A minibinder against the regulatory protein RecX

The starting design was a helical minibinder of 92 residues, modelled against RecX from Colwelliaceae. The RecX sequence used may represent only one domain of the protein.

Target sequence: MIKKDVKKAVYSLLARREHSQRELKQKLLLREFAETDIMPVLEALSTQDIQSEQRFGESMLRQRISKGYGWTYIAAELKQKGLTSDIIAAVYQSQQVDWFYQAQMAYEKRFADRDIIDQKDKAKRIRFLQYRGFSFEQISAVLNLD

Starting binder sequence: SEEEREKEEREFLELGQLLIETYARRFREKLAQLREALASGEITEEQYRAAVARATRNILPAFHRAIFGLEGPESLAQAVFDEFEAKVYALA

This is the structural model for those sequences.
């Protein structure tokens, strides 16, 4: 039965990790399921809390933090994965991340023992933290910018 | 037919196993988070034990709703739930 084949595919994907509805839809379309067969299944699984945008967002947040990313980067990625602004905000609030501490950890992992050599090196370190998605306030705190 | 019934039961058990894998992964991930919080000093050993008990109390009803929400024999759903419950206690 096509509906059971879609369910089996979704459960198999979720067994590996949380997925957004956009991710699941895209992967199922690549497996040549029709959108008309996919969407009712995804809606039902979301209603049953078997699939959750909130759990996906929280899982991605934790994984990106462990790799040294800041909120700006993570929020943009969550939006690209199809999460709405309301869910992105809820993910942010649910975890109470100390972003100043996370910026310090990312900095220490990359630059730990090396003093800043000159202004060119300082600018490079600022750009690294900006690329990782940390705010100016967080970068300023890490580098003691006044 | 008997062939049709056996096929439906096999499919139910396949979905049941995938649900076990999904919820067991969620439980393992929660336990890993709690172990990290304990190791870092974010929570005490007492808070850790309480949180593990809470995670157990939360995951079992969630799995029950998922497996008993599938179309199929109640006796098979119960067998799959019993397997999951044993796994949760072994992991905790």
């Amino acid at each position: 039965m096509i509906k059971k084949d879609v369910k089996k595919a979704v459960y198999s994907l979720l067994a590996r990790r949380e997925h957004s509805q956009r991710e699941l839809k895209q992967k199922l379309l690549l497996r040549e399921f029709a959108e008309t067969d996919i969407m009712p299944v995804l809606e039902a699984l979301s209603t049953q809390d078997i699939q959750s945008e909130q759990r996906f967002g929280e899982s991605m947040l934790r994984q990106r933090i462990s790799k040294g990313y800041g909120w700006t980067y993570i929020a943009a990625e969550l939006k690209q994965k199809g999460l709405t602004s309301d869910i992105i905000a809820a993910v942010y609030q649910s975890q109470q991340v100390d972003w100043f501490y996370q910026a310090q950890m990312a900095y220490e992992k990359r630059f730990a023992d090396r003093d800043i050599i000159d202004q060119k090196d300082k600018a490079k370190r600022i750009r690294f933290l900006q690329y990782r998605g940390f705010s100016f306030e967080q970068i300023s705190a890490v580098l003691n910018l006044d | 037919s008997e062939e049709e019934r056996e096929k439906e039961e096999r499919e139910f058990l396949e979905l049941g196993q995938l649900l076990i894998e999904t919820y067991a992964r969620r439980f393992r991930e929660k336990l890993a988070q709690l172990r990290e919080a304990l190791a870092s000093g974010e929570i005490t050993e007492e808070q850790y034990r309480a949180a593990v008990a809470r995670a157990t109390r939360n995951i079992l009803p969630a799995f029950h709703r998922a497996i008993f929400g599938l179309e199929g024999p109640e006796s098979l759903a119960q067998a799959v739930f019993d397997e999951f419950e044993a796994k949760v206690y072994a992991l905790a």

All structures and outcomes described here were computed, and none was measured in an experiment.

The binder laid its first helix along a largely basic stretch of the target. At one end, binder E11 and E14 formed salt bridges with target K4 and K8. Binder L15, L18 and L19 gathered around target Y11, with L15 also resting against target K7 and K8, and L18 against target K8 and S12. Binder T22 leaned on target L14 and hydrogen-bonded to the backbone of target A15.

Further along, binder R25 hydrogen-bonded to the backbone of target L14 and A15, lay against target R16 and R17, and formed a salt bridge with target E18. Binder R26 also paired with that glutamate and bonded to the backbone of target I50, close to the like charge of target R55. Binder Q33 met target R62, and A66, on the binder's second helix, met target I50.

This design was the first reference. Each variant was built from the reference, meaning the best design so far, and compared with it. All swaps were in the binder.

1. The swap R25Q made the modelled interface deteriorate sharply. The arginine had reached both the backbone of target L14 and A15 and the carboxylate of target E18, whereas the glutamine variant could not be placed on the target with confidence. Glutamine can donate hydrogen bonds, but it is shorter and uncharged, so it probably could not serve both sites. The reference was unchanged.

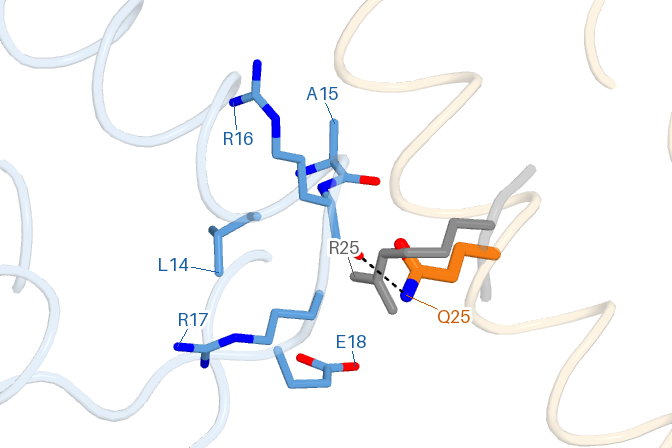
R25Q beside target L14, A15, R16, R17 and E18, with the old side chain in gray, the new one in orange and the target's residues in blue. The close-ups each come from a single predicted structure, whose polar contacts are dashed; the text goes by what most predictions agree on, which may be fewer bonds.

2. With S75E, in the third helix, the variant scored far below the reference. The serine had made no consistent contact with the target, and the glutamate variant had no reliable docking arrangement. The contacts did not explain the loss, and serine was retained.

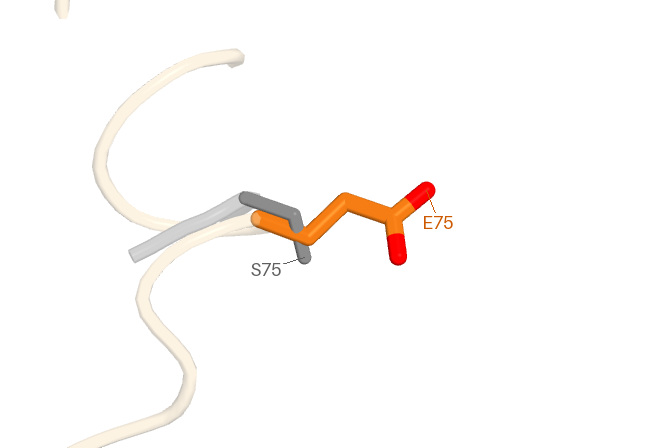
S75E, with no target residue near enough to be drawn.

3. S1G and E21K together scored below the reference. The binder's first residue stayed clear of the target, and position 21 only grazed target A15 as either glutamate or lysine. Nearby, binder R26 lost its links to target E18 and the I50 backbone and bonded to the backbone of target D49, while binder E14 and R25 settled against target K8 and E18, respectively. The charge reversal may have been unwelcome on a basic surface, but the two swaps were not separated here. Neither was kept.

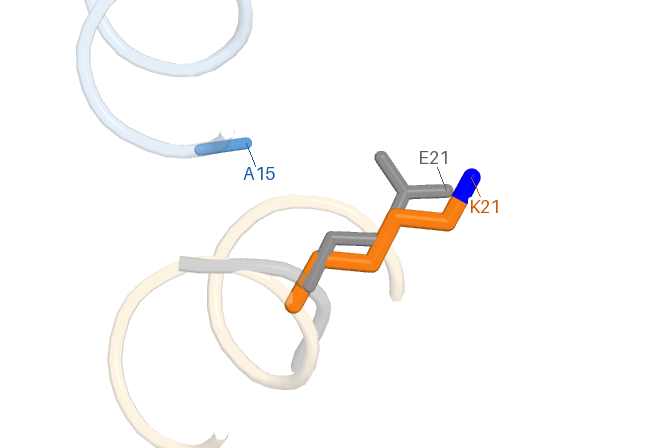
E21K beside target A15.

4. A variant combining L19A with R25Q scored far below the reference. Binder L19 had rested on target Y11, and R25 had tied the target's backbone to its E18 side chain; with both replaced, the model found no dependable placement. Alanine would be expected to cover less of the tyrosine ring. However, R25Q had caused a large loss by itself, so the cost of L19A remained unknown. Both swaps were discarded.

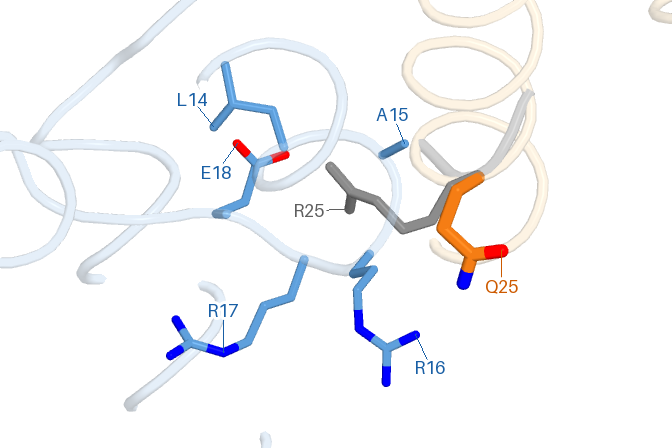
R25Q with target L14, A15, R16, R17 and E18, the variant laid onto the earlier design's pose.

5. When E6A was combined with L70E, the modelled interface improved. Position 6 had no lasting contact with the target before or after. In a binder loop, L70 had only brushed target Y11, whereas E70 hydrogen-bonded to that tyrosine and formed a salt bridge with target K7. Binder Y23 also came to rest on target I50, and R25 against target E18, while binder R26 exchanged target E18 and the I50 backbone for the D49 backbone. A carboxylate suits a site offering a lysine and a hydroxyl group, which made E70 the likelier source of the gain, although it was not tested alone. This variant, with both swaps, became the reference.

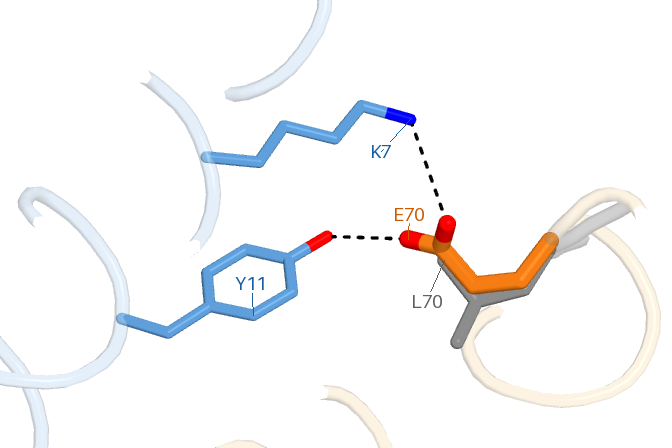
L70E beside target K7 and Y11.

6. The pair L19K and E70R caused a steep deterioration of the modelled interface. In the reference, binder L19 lay against target Y11 and I50, and E70 engaged target K7 and Y11. The variant's position on the target was uncertain. One swap put a charge into a hydrophobic contact, and the other set a positive group where it would face a lysine. Either could have been responsible, and neither was carried forward.

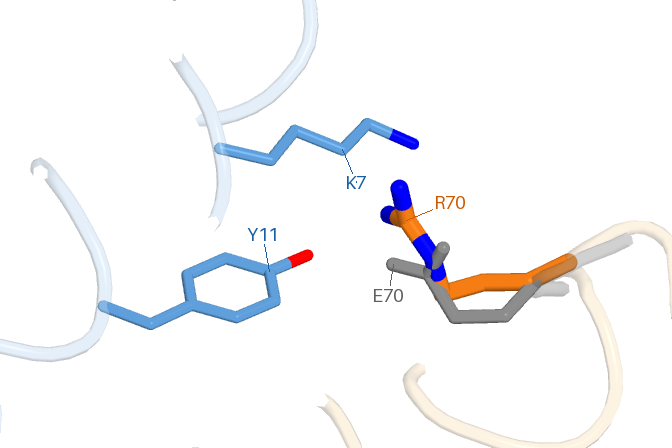
E70R with target K7 and Y11, the variant laid onto the earlier design's pose.

7. E21K, now made alone, scored far below the reference. Both side chains merely skimmed target A15, so the direct contacts offered no explanation. Longer-range electrostatics was a possibility, since the swap turned a negative charge positive near a target segment bearing R16 and R17. That reading also fitted the milder loss in variant 3, on a different background. Glutamate stayed.

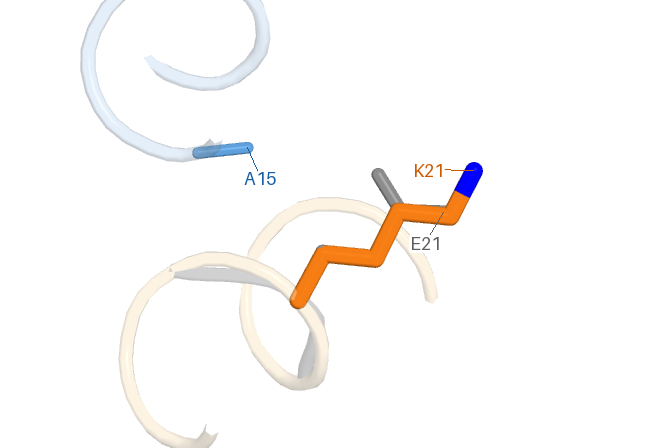
E21K next to target A15.

8. On the swap R25S, the modelled interface deteriorated greatly. Serine made only glancing contact with target A15. Gone were the arginine's hydrogen bonds to the target backbone, its packing along target R16, R17 and E18, and its salt bridge. Binder R26 returned from the target's D49 backbone to E18 and the I50 backbone, and binder E14 settled against target K8, but these shifts did not compensate. As with glutamine, a lack of reach and charge was the probable cause, and arginine was retained.

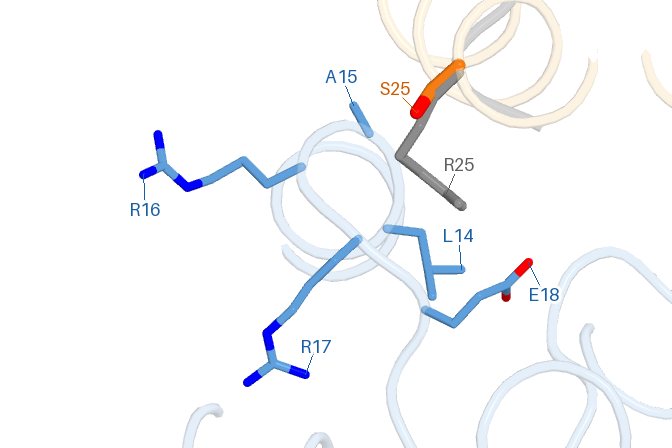
R25S beside target L14, A15, R16, R17 and E18.

9. K7E together with E70L gave a variant that scored far below the reference. The binder's own K7 had just grazed target M1, and its replacement had no regular partner. The restored L70 lay against target Y11 but could supply neither the hydrogen bond nor the salt bridge to target K7. The first helix also loosened: binder L15 left target K7, L18 left target K8, and T22 lost a hydrogen bond to the target Y11 backbone, although binder R26 regained target E18 and I50. The result was consistent with a useful role for E70, but K7E may have contributed. Both swaps were dropped.

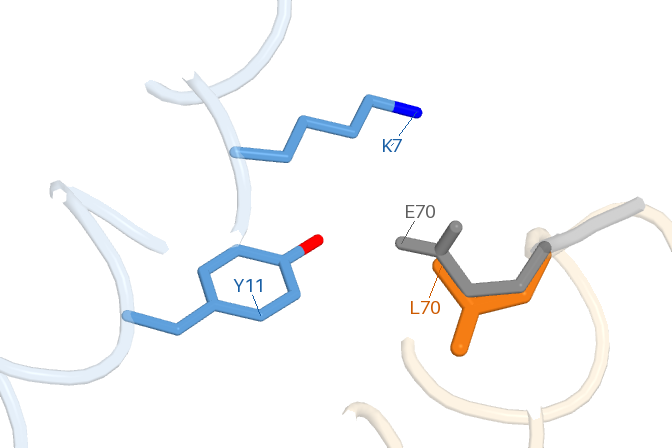
E70L beside target K7 and Y11.

10. The loop swap E71D scored below the reference. Glutamate had just reached target K4, while aspartate, shorter by a methylene group, made no sustained contact. Binder R26 gained a salt bridge with target D49, but binder A66 parted from target I50. Since the charge was the same, reduced reach or a changed loop shape may have been responsible. The reference kept E71.

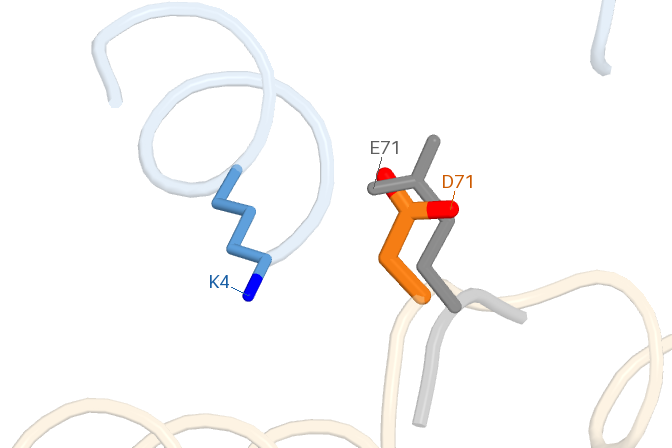
E71D beside target K4.

11. With L15W and E70Q, the modelled interface deteriorated severely. Binder L15 had nestled among target K4, K7, K8 and Y11, and E70 had bound target K7 and Y11. No trustworthy complex emerged for the variant. Tryptophan may have been too bulky for the leucine's space, and glutamine could not form a salt bridge. Their effects could not be told apart, and neither swap was adopted.

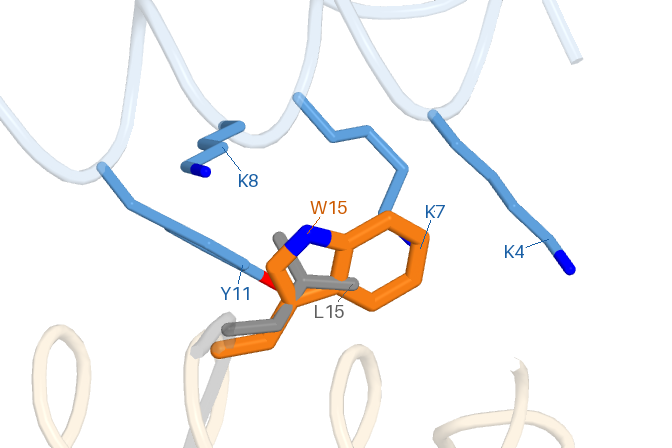
L15W among target K4, K7, K8 and Y11.

12. P61A, in the second helix, improved the modelled interface. Neither proline nor alanine held a contact with the target, so the effect was presumably indirect. Proline lacks the backbone NH needed for helical hydrogen bonding, and alanine may have steadied the helix that carried A66 and led toward E70. Binder R26 regained target E18 and the I50 backbone, giving up the D49 backbone and its packing against target R55, while binder Y23 left target I50. A similar R26 shift had accompanied losses in variants 8 and 9, so it was not a sufficient explanation. The variant became the reference, now carrying E6A, P61A and L70E.

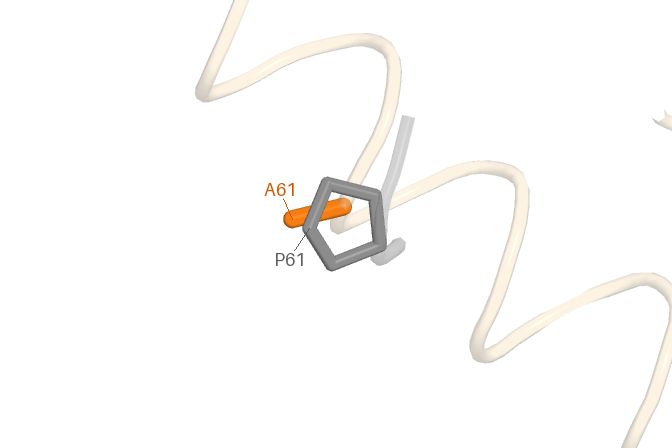
P61A, with no target residue within drawing range.

13. Swapping in a proline, E11P, left the variant far below the reference in score. By this stage binder E11 only brushed target K4, and proline had no persistent contact. So slight a contact seemed unlikely to account for the whole loss. More plausibly, proline disturbed the first helix about a turn before binder E14 and L15, in addition to removing a negative charge. The swap was rejected.

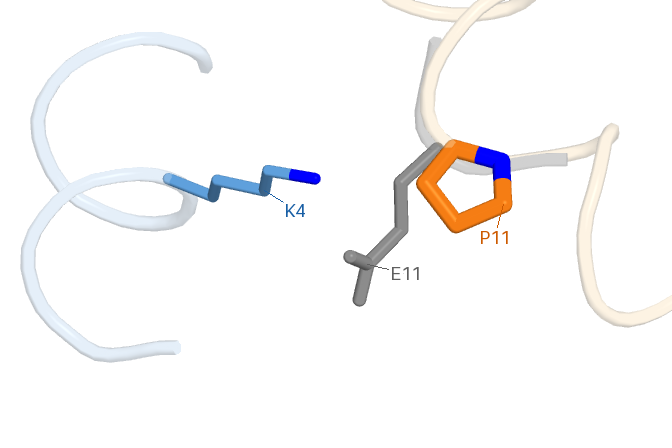
E11P beside target K4.

14. After E14V, the modelled interface deteriorated drastically. Binder E14 had formed a salt bridge with target K8, and the valine variant could not be docked with any certainty. Valine has no charge to offer the lysine, and its branching close to the backbone suits helices poorly. Both properties may have mattered, and glutamate remained.

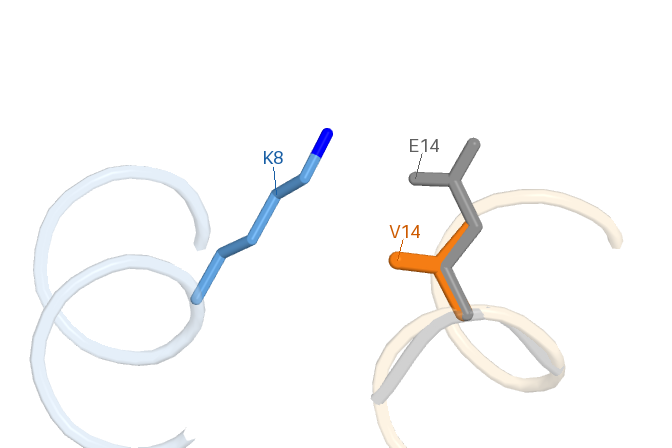
E14V with target K8, the variant laid onto the earlier design's pose.

15. The double swap R25K and E70K scored far below the reference. Binder R25 had held the backbone of target L14 and A15 along with target R17 and E18, while E70 had held target K7 and Y11. The variant's placement was unreliable. Lysine at position 25 preserved the charge but lacked arginine's broad array of hydrogen-bond donors, and at position 70 it would be expected to repel target K7. The pairing left open whether lysine alone could replace R25. Neither swap was kept.

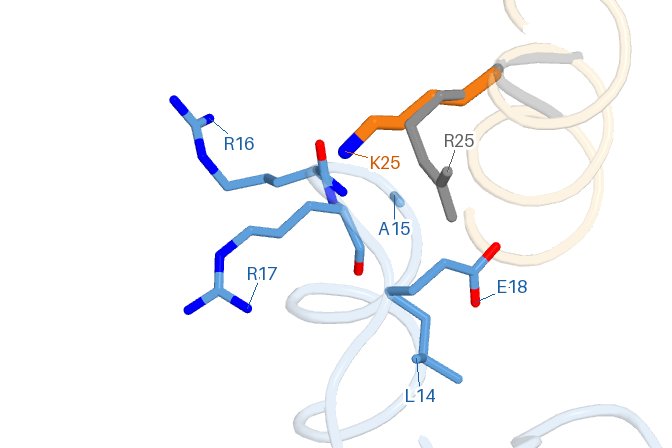
R25K with target L14, A15, R16, R17 and E18, the variant laid onto the earlier design's pose.

16. L18I, an exchange of one isomer for another, brought a large deterioration in the modelled interface. Leucine had lain against target K8, Y11 and S12, and isoleucine no longer reached S12. Binder T22 gained packing on target A15, but binder L15 lost target K7. Moving the branch nearer the backbone apparently spoiled the fit despite similar size and hydrophobicity. Leucine was retained.

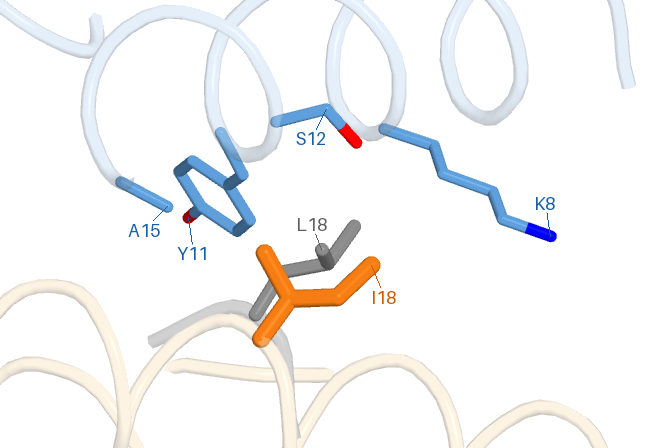
L18I beside target K8, Y11, S12 and A15.

17. The R26Y variant scored far below the reference. Arginine had paired with target E18 and bonded to the target I50 backbone, whereas tyrosine only lay against target R55. Binder L15 also lost target K7, and binder A66 lost target I50. The swap removed the like-charge approach to target R55, but the arginine's polar links were apparently worth more than that relief. It was not carried forward.

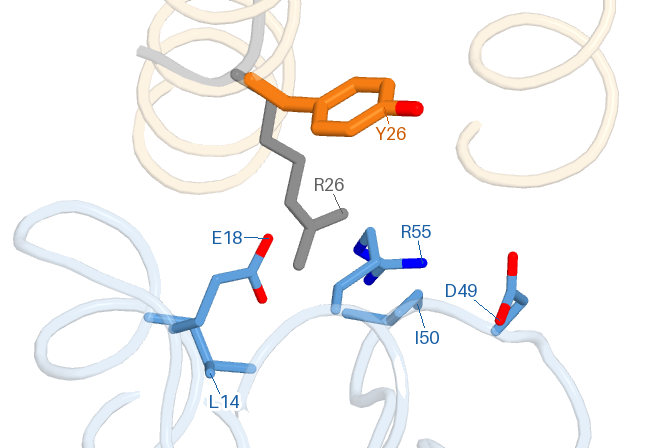
R26Y among target L14, E18, D49, I50 and R55.

The best design overall was variant 12, which differed from the start by E6A, P61A and L70E. It scored far above the starting design, and its interface was predicted with confidence.

Final binder sequence: SEEERAKEEREFLELGQLLIETYARRFREKLAQLREALASGEITEEQYRAAVARATRNILAAFHRAIFGEEGPESLAQAVFDEFEAKVYALA

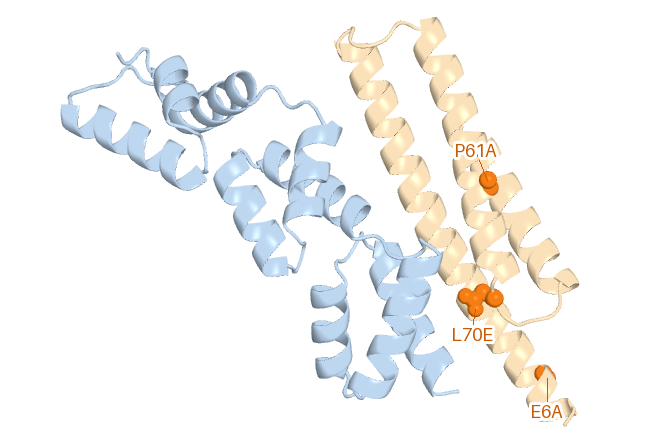
The whole final complex, with the target in pale blue, the binder in pale orange and the side chains that differ from the start as orange spheres.

Taken together, the predictions favored a helix with a hydrophobic centre and charged anchors on either side. The centre consisted of binder L15, L18 and L19 around target Y11, with T22 against target L14 and A15. Leucine was clearly preferred to isoleucine at position 18, while positions 15 and 19 were altered only alongside other swaps. Binder Q33 and A66 supplied outlying contacts with target R62 and I50, but were never varied.

Facing the target's lysines, the predictions favored glutamates: E14 for target K8, E71 near target K4, and E70 for target K7 and the Y11 hydroxyl, although the evidence for E70 came entirely from paired swaps. Around target E18 and the nearby backbone carbonyls, they favored arginine at binder positions 25 and 26.

The predictions disfavored shortening or neutralizing those arginines, placing lysine at binder position 21, and introducing valine at 14 or, for reasons the contacts left unclear, glutamate at 75. They also favored keeping proline out of helical positions 11 and 61, probably because the anchors depend on well-formed helices to present them to the target.